Engineer: The target is UPF0235 protein UR78_C0002G0031: MRIYIKVIPRSSKNEIVKISEGEYKVKLTAPPADGEANKMLIEILAKHFDVSKSLVSIIGGKSTRKKLVEILK

The starting binder is a nanobody: QVQLVESGGGLVQAGGSLRLSCAASGATISNFIMTWFRQAPGKEREFVAAVDLIEGTTTYLPSVKGRFTISRDNAKNTVYLQMSSLKPEDTAVYYCGGVDLDDDSDDGSFIYWGQGTQVTVSS

The two are predicted to dock like this:
Amino acid sequence: MRIYIKVIPRSSKNEIVKISEGEYKVKLTAPPADGEANKMLIEILAKHFDVSKSLVSIIGGKSTRKKLVEILK
Amino acid sequence: QVQLVESGGGLVQAGGSLRLSCAASGATISNFIMTWFRQAPGKEREFVAAVDLIEGTTTYLPSVKGRFTISRDNAKNTVYLQMSSLKPEDTAVYYCGGVDLDDDSDDGSFIYWGQGTQVTVSS
Repeated sequence: MRIYIKVIPRSSKNEIVKISEGEYKVKLTAPPADGEANKMLIEILAKHFDVSKSLVSIIGGKSTRKKLVEILK
Repeated sequence: QVQLVESGGGLVQAGGSLRLSCAASGATISNFIMTWFRQAPGKEREFVAAVDLIEGTTTYLPSVKGRFTISRDNAKNTVYLQMSSLKPEDTAVYYCGGVDLDDDSDDGSFIYWGQGTQVTVSS
């Protein structure tokens, strides 16, 4: 499946909130550096959807706060 | 306010071709992720294709890869889905969606959706 994510970096805690079908807001404690925030996003989404991290990939918006994410299986 | 309008749908025989258009107004799409989804009656909405208009990268649903091509015309502020080798299972309402990668001002929904265009492939 594919979902849209809006990332809020440097938050006090990690949190995922569904806005509407296929649309999520994700608060991350990681700094806004692309590599760290993206790694944490993948981990949080994998746990939320109960899949392996290897099944989660950012397929659009890798360097921006709004992203298109693919979740296999 | 950003609006997306799909066109180009219709009835076509299996093996045929159609080109869908998604025309945007209210913003320039040069910094958008643009996507095509489809939905057949009684089924969940299915991803078809996407383009990240900043990076230029494209992705496709595996079952349409090699048959469908997503492209853009910046002068017309429009994204296309060229569909070829159409099959009856491609029958659906096709929607375009857009996310403005430069706009971070909104707390609510951040996806713009079109109203959809019907594609019907007869055997």

Where do they meet?

Analyst: The site covers target strands carrying Tyr4, Lys6, Glu23, Ile59, Lys66 and Glu70, plus the target loop from Gly61 to Arg65. The binder's CDR3 supplies much of the interface, CDR2 lies by target Ile59 and Gly61, and CDR1 and the framework also contribute. Numbering is sequential along each chain, not an antibody scheme. Every structure and binding outcome here is predicted, not measured.

Engineer: The first round pairs p.Asp103Ser with p.Phe110Asp in the binder's CDR3. What happens?

Analyst: The design ranks far lower, and no reliable pose emerges. In the parent, meaning the best design so far, Phe110 rests against target Tyr4, Ile5, Lys6, Ile19, Glu23 and Lys66, while the Asp103 backbone hydrogen-bonds to target Lys66. Putting a charge in place of an enclosed ring is probably costly, but this round cannot separate the mutations.

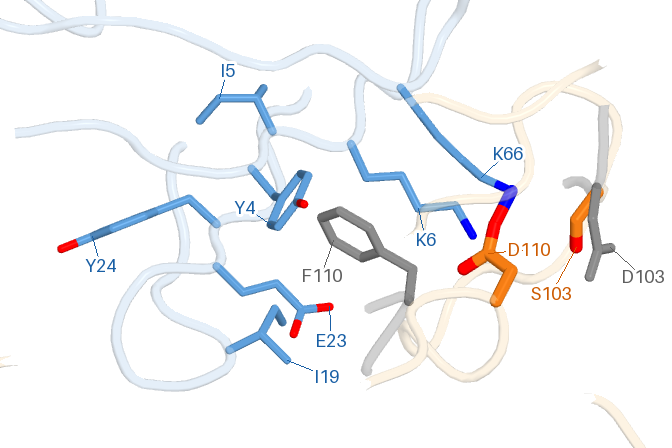
Binder p.Phe110Asp and p.Asp103Ser, old side chains gray and new ones orange, with target residues including Tyr4, Glu23 and Lys66 in blue. These views use one predicted model apiece and draw its polar contacts as dashes; the text goes by what most predictions agree on, which may be fewer bonds.

Engineer: What about p.Thr59Arg in CDR2?

Analyst: It ranks far higher and becomes the parent. Like threonine, arginine lies against target Ile59, but it also forms a salt bridge with target Glu70. Its long stem and charged tip seem suited to a hydrophobic residue beside an acid. Binder Trp113 also gains contact with target Tyr4.

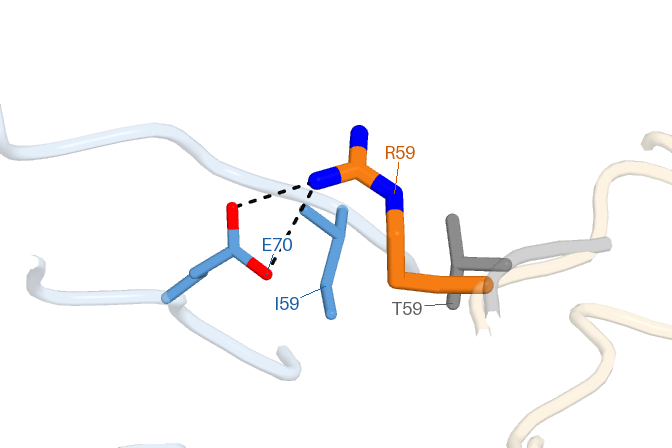
Binder p.Thr59Arg with target Ile59 and Glu70.

Engineer: And p.Ser109Met in CDR3?

Analyst: That is predicted to impair binding. Serine hydrogen-bonds to target Glu23, whereas methionine has no hydroxyl and finds no lasting partner. The neighboring Phe110 also loses its backbone bond to target Glu23, so serine may help seat this stretch.

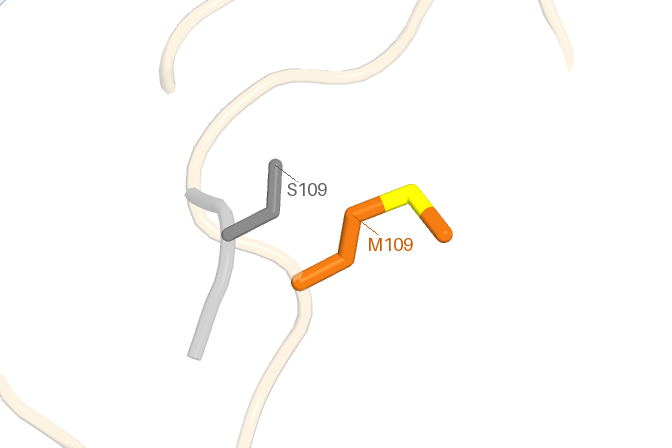
Binder p.Ser109Met, with the old binder laid onto the new pose and no target residue near enough to draw.

Engineer: How does p.Arg59Lys compare with the parent?

Analyst: It ranks lower, so arginine stays. Lysine keeps both the contact with target Ile59 and the salt bridge to target Glu70, although binder Trp113 leaves target Tyr4. Arginine's broader charged group may pair better with the acid, but the local contacts do not explain the difference.

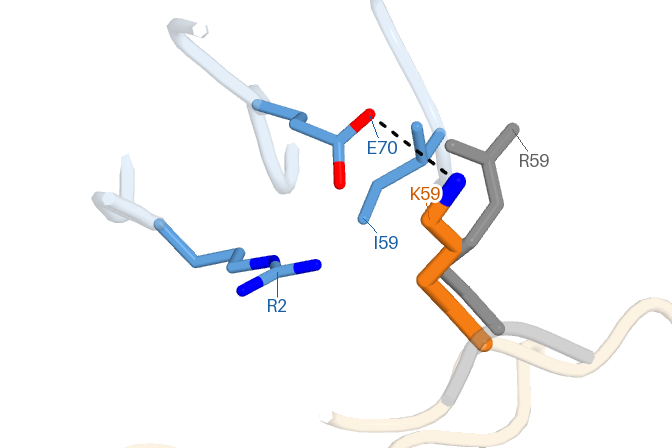
Binder p.Arg59Lys with target Arg2, Ile59 and Glu70.

Engineer: What does p.Asp104Glu do in CDR3?

Analyst: It is predicted to be strongly deleterious. Aspartate makes a salt bridge with target Arg65 and a backbone hydrogen bond to target Lys6. Glutamate still touches that arginine but loses both bonds. The charge is the same, so the extra methylene probably spoils the geometry.

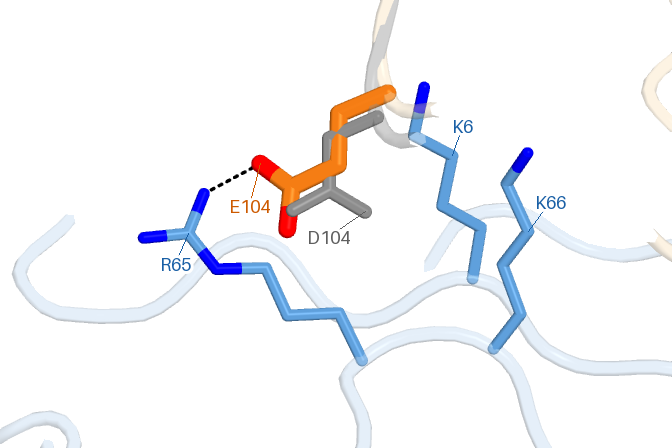
Binder p.Asp104Glu with target Lys6, Arg65 and Lys66.

Engineer: And p.Ile111Phe, further along CDR3?

Analyst: The design ranks far below the parent. Isoleucine fits against target Tyr4 and Glu23, while the phenylalanine variant cannot be placed with confidence. The ring may be too bulky, though there are no dependable new contacts to confirm that.

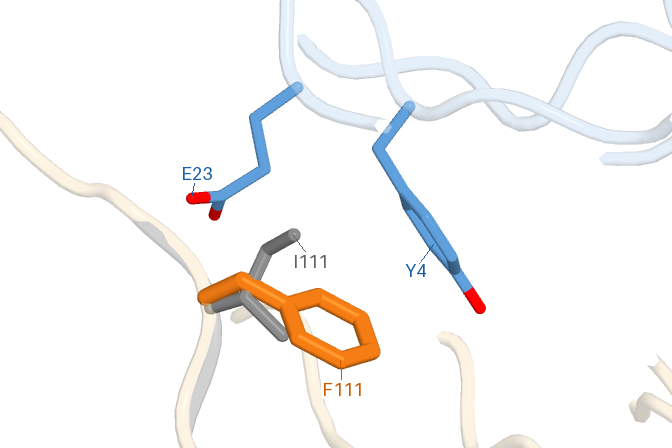
Binder p.Ile111Phe with target Tyr4 and Glu23.

Engineer: The next round combines p.Ile54Leu in CDR2 with p.Gly97Ser in CDR3. How does it fare?

Analyst: The pair is predicted to be beneficial, and both carry forward. Neither old residue has a stable target contact. Now Ser97 hydrogen-bonds to target Tyr4, Leu54 grazes target Thr64, and binder Glu55 gains a hydrogen bond to target Ser63. Meanwhile, binder Thr35 and Trp113 lose packing against target Tyr4, and Leu101 leaves target Gly61. The new bonds plausibly outweigh those losses, but neither mutation can take the credit alone.

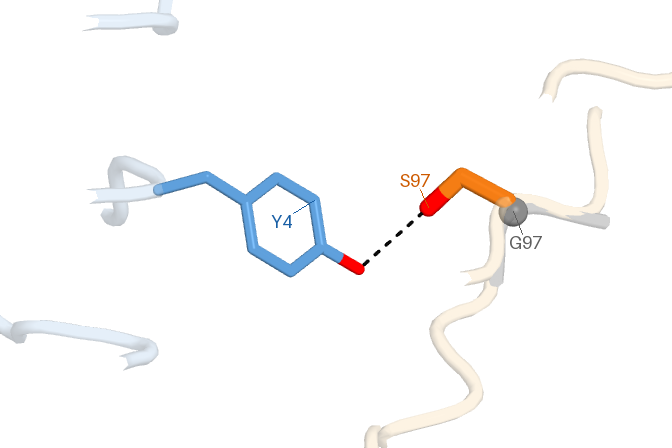
Binder p.Gly97Ser with target Tyr4.

Engineer: What follows from p.Val99Trp in CDR3?

Analyst: Predicted binding is greatly impaired. Valine sits against target Tyr4 and Lys66, and tryptophan extends that to target Ile5 and Lys67. However, binder Thr35 and Ser109 lose their hydrogen bonds to target Tyr4 and Glu23, respectively, and binder Ile33 leaves target Lys67. The large ring seems to gain its contacts by displacing other parts of the interface.

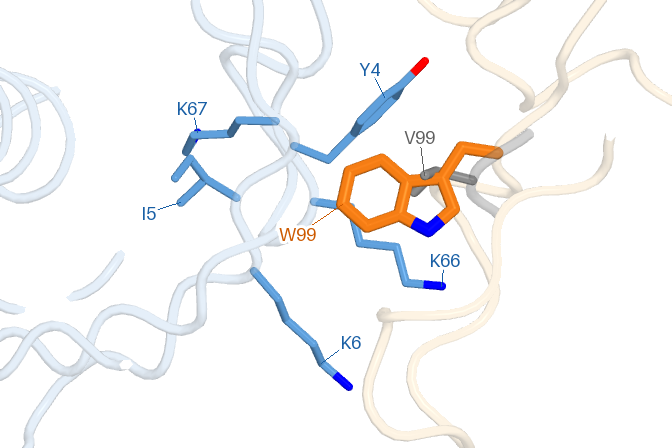
Binder p.Val99Trp with target Tyr4, Ile5, Lys6, Lys66 and Lys67.

Engineer: And p.Arg59Thr, which restores the starting residue?

Analyst: It ranks far lower. Contact with target Ile59 survives, but the salt bridge to target Glu70 disappears. With no other contact changing, this supports the idea that reaching the acid accounts for much of arginine's advantage.

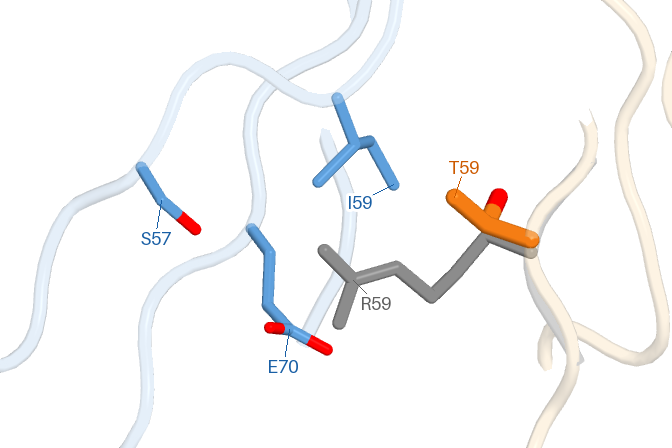
Binder p.Arg59Thr with target Ser57, Ile59 and Glu70.

Engineer: What does p.Asp103Ser do by itself?

Analyst: It is predicted to be neutral, and the parent keeps aspartate. The backbone bond to target Lys66 persists, serine adds a hydrogen bond to the same lysine, and binder Leu101 regains target Gly61. This tolerance, although seen in a later parent, points to p.Phe110Asp as the likely problem in the first round.

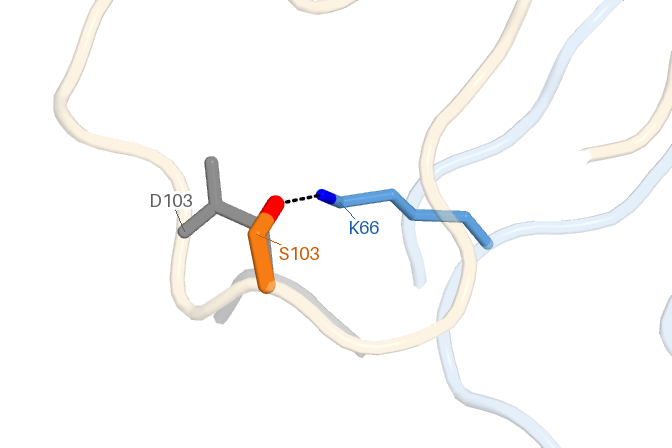
Binder p.Asp103Ser with target Lys66.

Engineer: How about p.Met34Ile in CDR1?

Analyst: It is predicted to improve binding and joins the parent. Neither side chain has a persistent contact with the target. Elsewhere, binder Phe110 gains packing against target Lys25 and Ile111 gains a backbone bond to target Glu23, while framework Phe37 leaves target Tyr4. The effect looks indirect, perhaps through internal packing that adjusts how CDR3 sits.

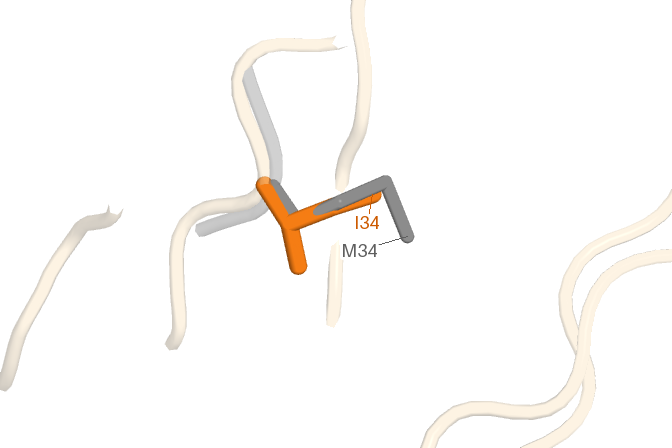
Binder p.Met34Ile, with no target residue close enough to show.

Engineer: What is the outcome for p.Arg59Tyr?

Analyst: It ranks lower than the parent. Tyrosine lies against target Ile59 and Glu70 and hydrogen-bonds to the latter, but the salt bridge is gone. A neutral hydroxyl appears to be an incomplete substitute for arginine's charged group.

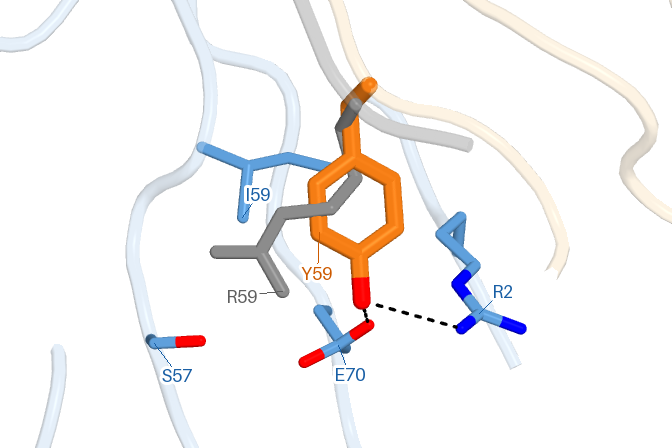
Binder p.Arg59Tyr with target Arg2, Ser57, Ile59 and Glu70.

Engineer: And p.Ser109Met on the current parent?

Analyst: It is predicted to be deleterious here too. Methionine now touches target Tyr4 and Glu23, and binder Asp103 and Asp106 gain salt bridges to target Lys66 and Arg65, respectively. Yet serine's hydrogen bond to target Glu23 goes, as do the backbone bonds from binder Phe110 to that glutamate and from Gly108 to target Lys25. The gains apparently do not repay the disruption of this network.

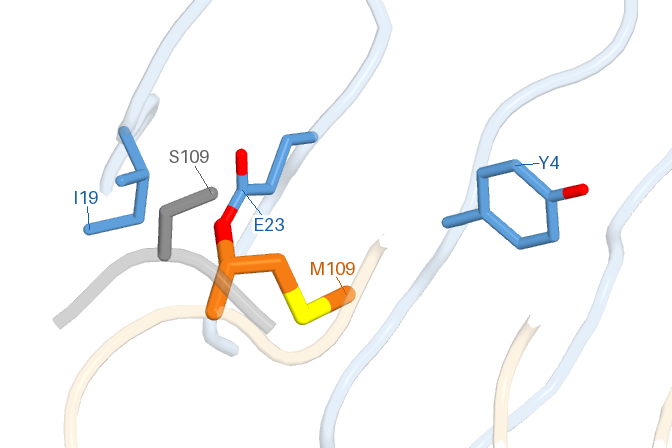
Binder p.Ser109Met with target Tyr4, Ile19 and Glu23.

Engineer: What about p.Asp100Gly with p.Phe110Ile, both in CDR3?

Analyst: Together they rank far lower. Glycine preserves the backbone bond from position 100 to target Lys66. Isoleucine keeps its backbone bond to target Glu23, but the ring's broad packing shrinks to target Lys66 alone, and binder Gly108 and Ile111 lose their backbone bonds. Lost packing is a likely cause, though added flexibility from glycine could contribute.

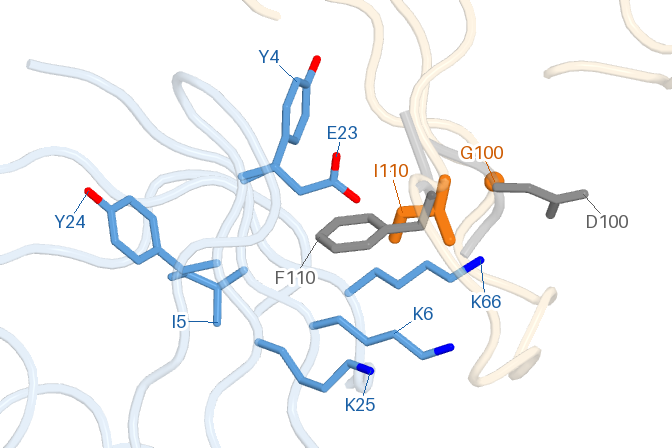
Binder p.Phe110Ile and p.Asp100Gly with target residues including Tyr4, Glu23, Lys25 and Lys66.

Engineer: And p.Phe110Val alone?

Analyst: It is predicted to impair binding severely. Phenylalanine contacts target Tyr4, Ile5, Lys6, Glu23, Tyr24, Lys25 and Lys66, whereas valine holds none of them steadily. The backbone bonds from binder Gly108 and Ile111 vanish again. Lysine and glutamate have hydrocarbon stems that can line a pocket, and valine is probably too short to fill this one.

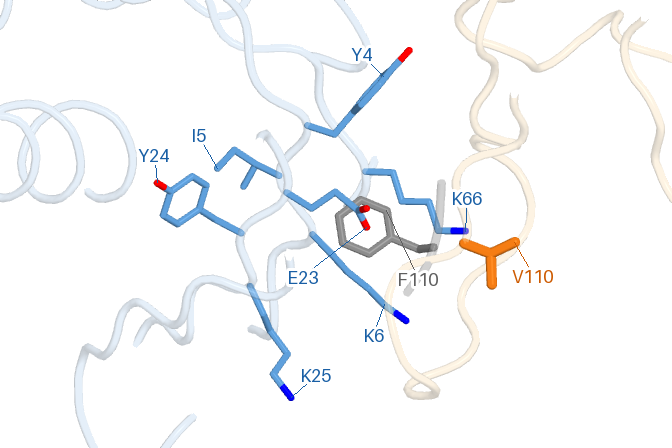
Binder p.Phe110Val with target residues including Tyr4, Lys6, Glu23 and Lys66.

Engineer: In CDR2, what does p.Thr57Tyr do?

Analyst: That mutation ranks lower. Threonine only brushes target Ile59, while tyrosine leans on target Lys62. Binder Glu55 gains a bond to the backbone of target Ser63, but Ile111 loses its backbone bond to target Glu23. The binder may shift at CDR3's expense, though the contacts leave the cause uncertain.

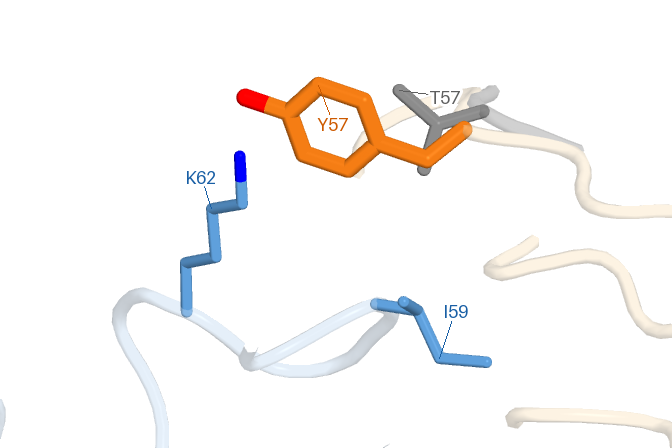
Binder p.Thr57Tyr with target Ile59 and Lys62.

Engineer: What happens when p.Ser109Met and p.Phe110Val come together?

Analyst: The combination is predicted to be neutral, so the parent stands. Val110 again has no lasting contact, but Met109, in place of serine's hydrogen bond, now nestles against target Tyr4, Ile5, Lys6, Glu23 and Lys66, much of the ring's former site. The backbone bond from binder Gly108 moves from target Lys25 to target Lys6. Each mutation alone ranks below this parent, so methionine seems to compensate by filling the space that phenylalanine vacates.

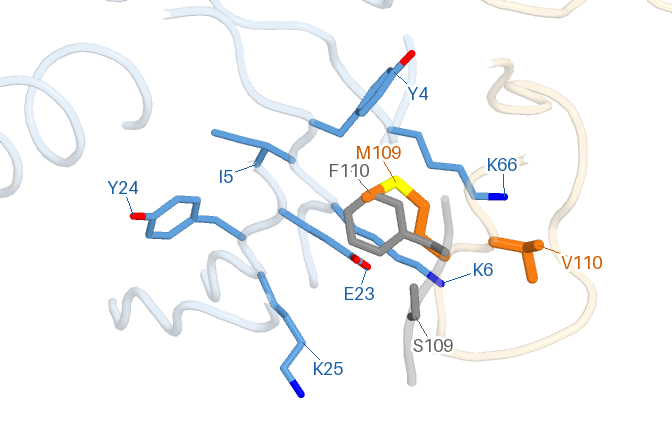
Binder p.Phe110Val and p.Ser109Met with target residues including Tyr4, Ile5, Lys6, Glu23 and Lys66.

Engineer: And p.Asp102Leu with p.Phe110Val, also both in CDR3?

Analyst: This pair ranks far lower. Asp102 has no regular target partner, and leucine only skims target Thr64. Val110 makes glancing contact with target Glu23 and Lys66, and binder Gly108 and Ile111 lose their backbone bonds. Unlike Met109, this added hydrophobic residue apparently leaves the pocket unfilled.

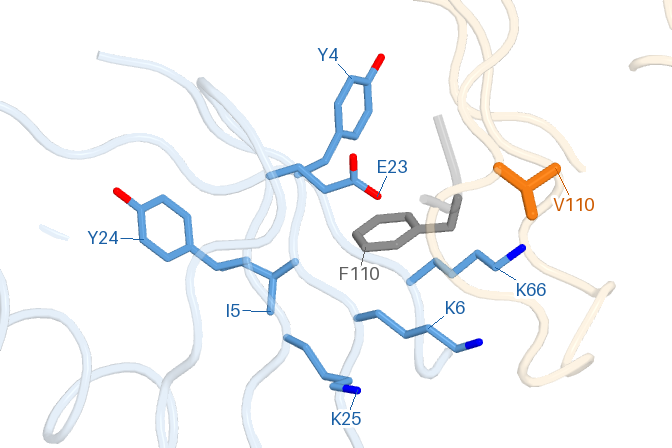
Binder p.Phe110Val with target residues including Tyr4, Glu23, Tyr24 and Lys66.

Engineer: Which design is best overall?

Analyst: The one carrying p.Met34Ile, p.Ile54Leu, p.Thr59Arg and p.Gly97Ser. It ranks far higher than the start, and its interface is predicted with confidence.

Its sequence is: QVQLVESGGGLVQAGGSLRLSCAASGATISNFIITWFRQAPGKEREFVAAVDLLEGTTRYLPSVKGRFTISRDNAKNTVYLQMSSLKPEDTAVYYCSGVDLDDDSDDGSFIYWGQGTQVTVSS

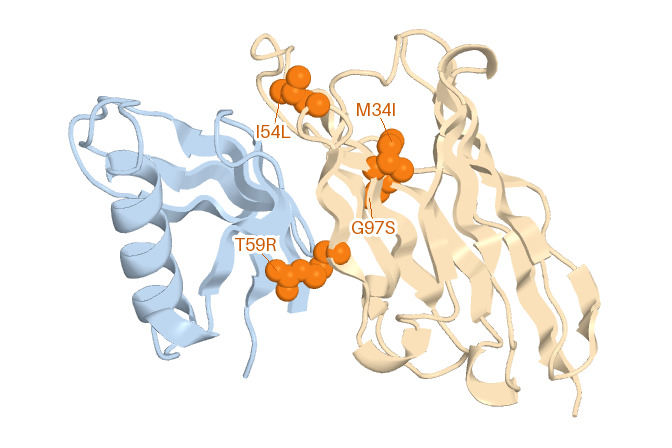
The final complex, with the target pale blue, the binder pale orange and side chains that differ from the start as orange spheres.

Engineer: So what does this target want from a binder?

Analyst: The predictions favor a large hydrophobic side chain in the pocket around target Tyr4, Lys6, Glu23 and Lys66. Binder Phe110 supplies it, although Met109 can stand in when position 110 is valine. Alongside Phe110, they favor Ser109 for its hydrogen bond to target Glu23, and the moderately sized aliphatic residues Val99 and Ile111 against target Tyr4.

For charge pairs, shape appears to matter as well as sign. Binder position 59 prefers arginine over lysine, tyrosine or threonine for spanning target Ile59 and Glu70, and position 104 prefers aspartate over glutamate opposite target Arg65. Binder position 103, which bonds through its backbone, accepts either aspartate or serine. Ile34 is favored without direct contact, and Leu54 with Ser97 is favored as a pair.

The predictions argue against bulky rings at binder positions 57, 99 and 111, lengthening Asp104, and shrinking Phe110 without refilling its pocket. They also generally disfavor extra packing that costs the hydrogen bonds to target Tyr4, Glu23 and Lys25.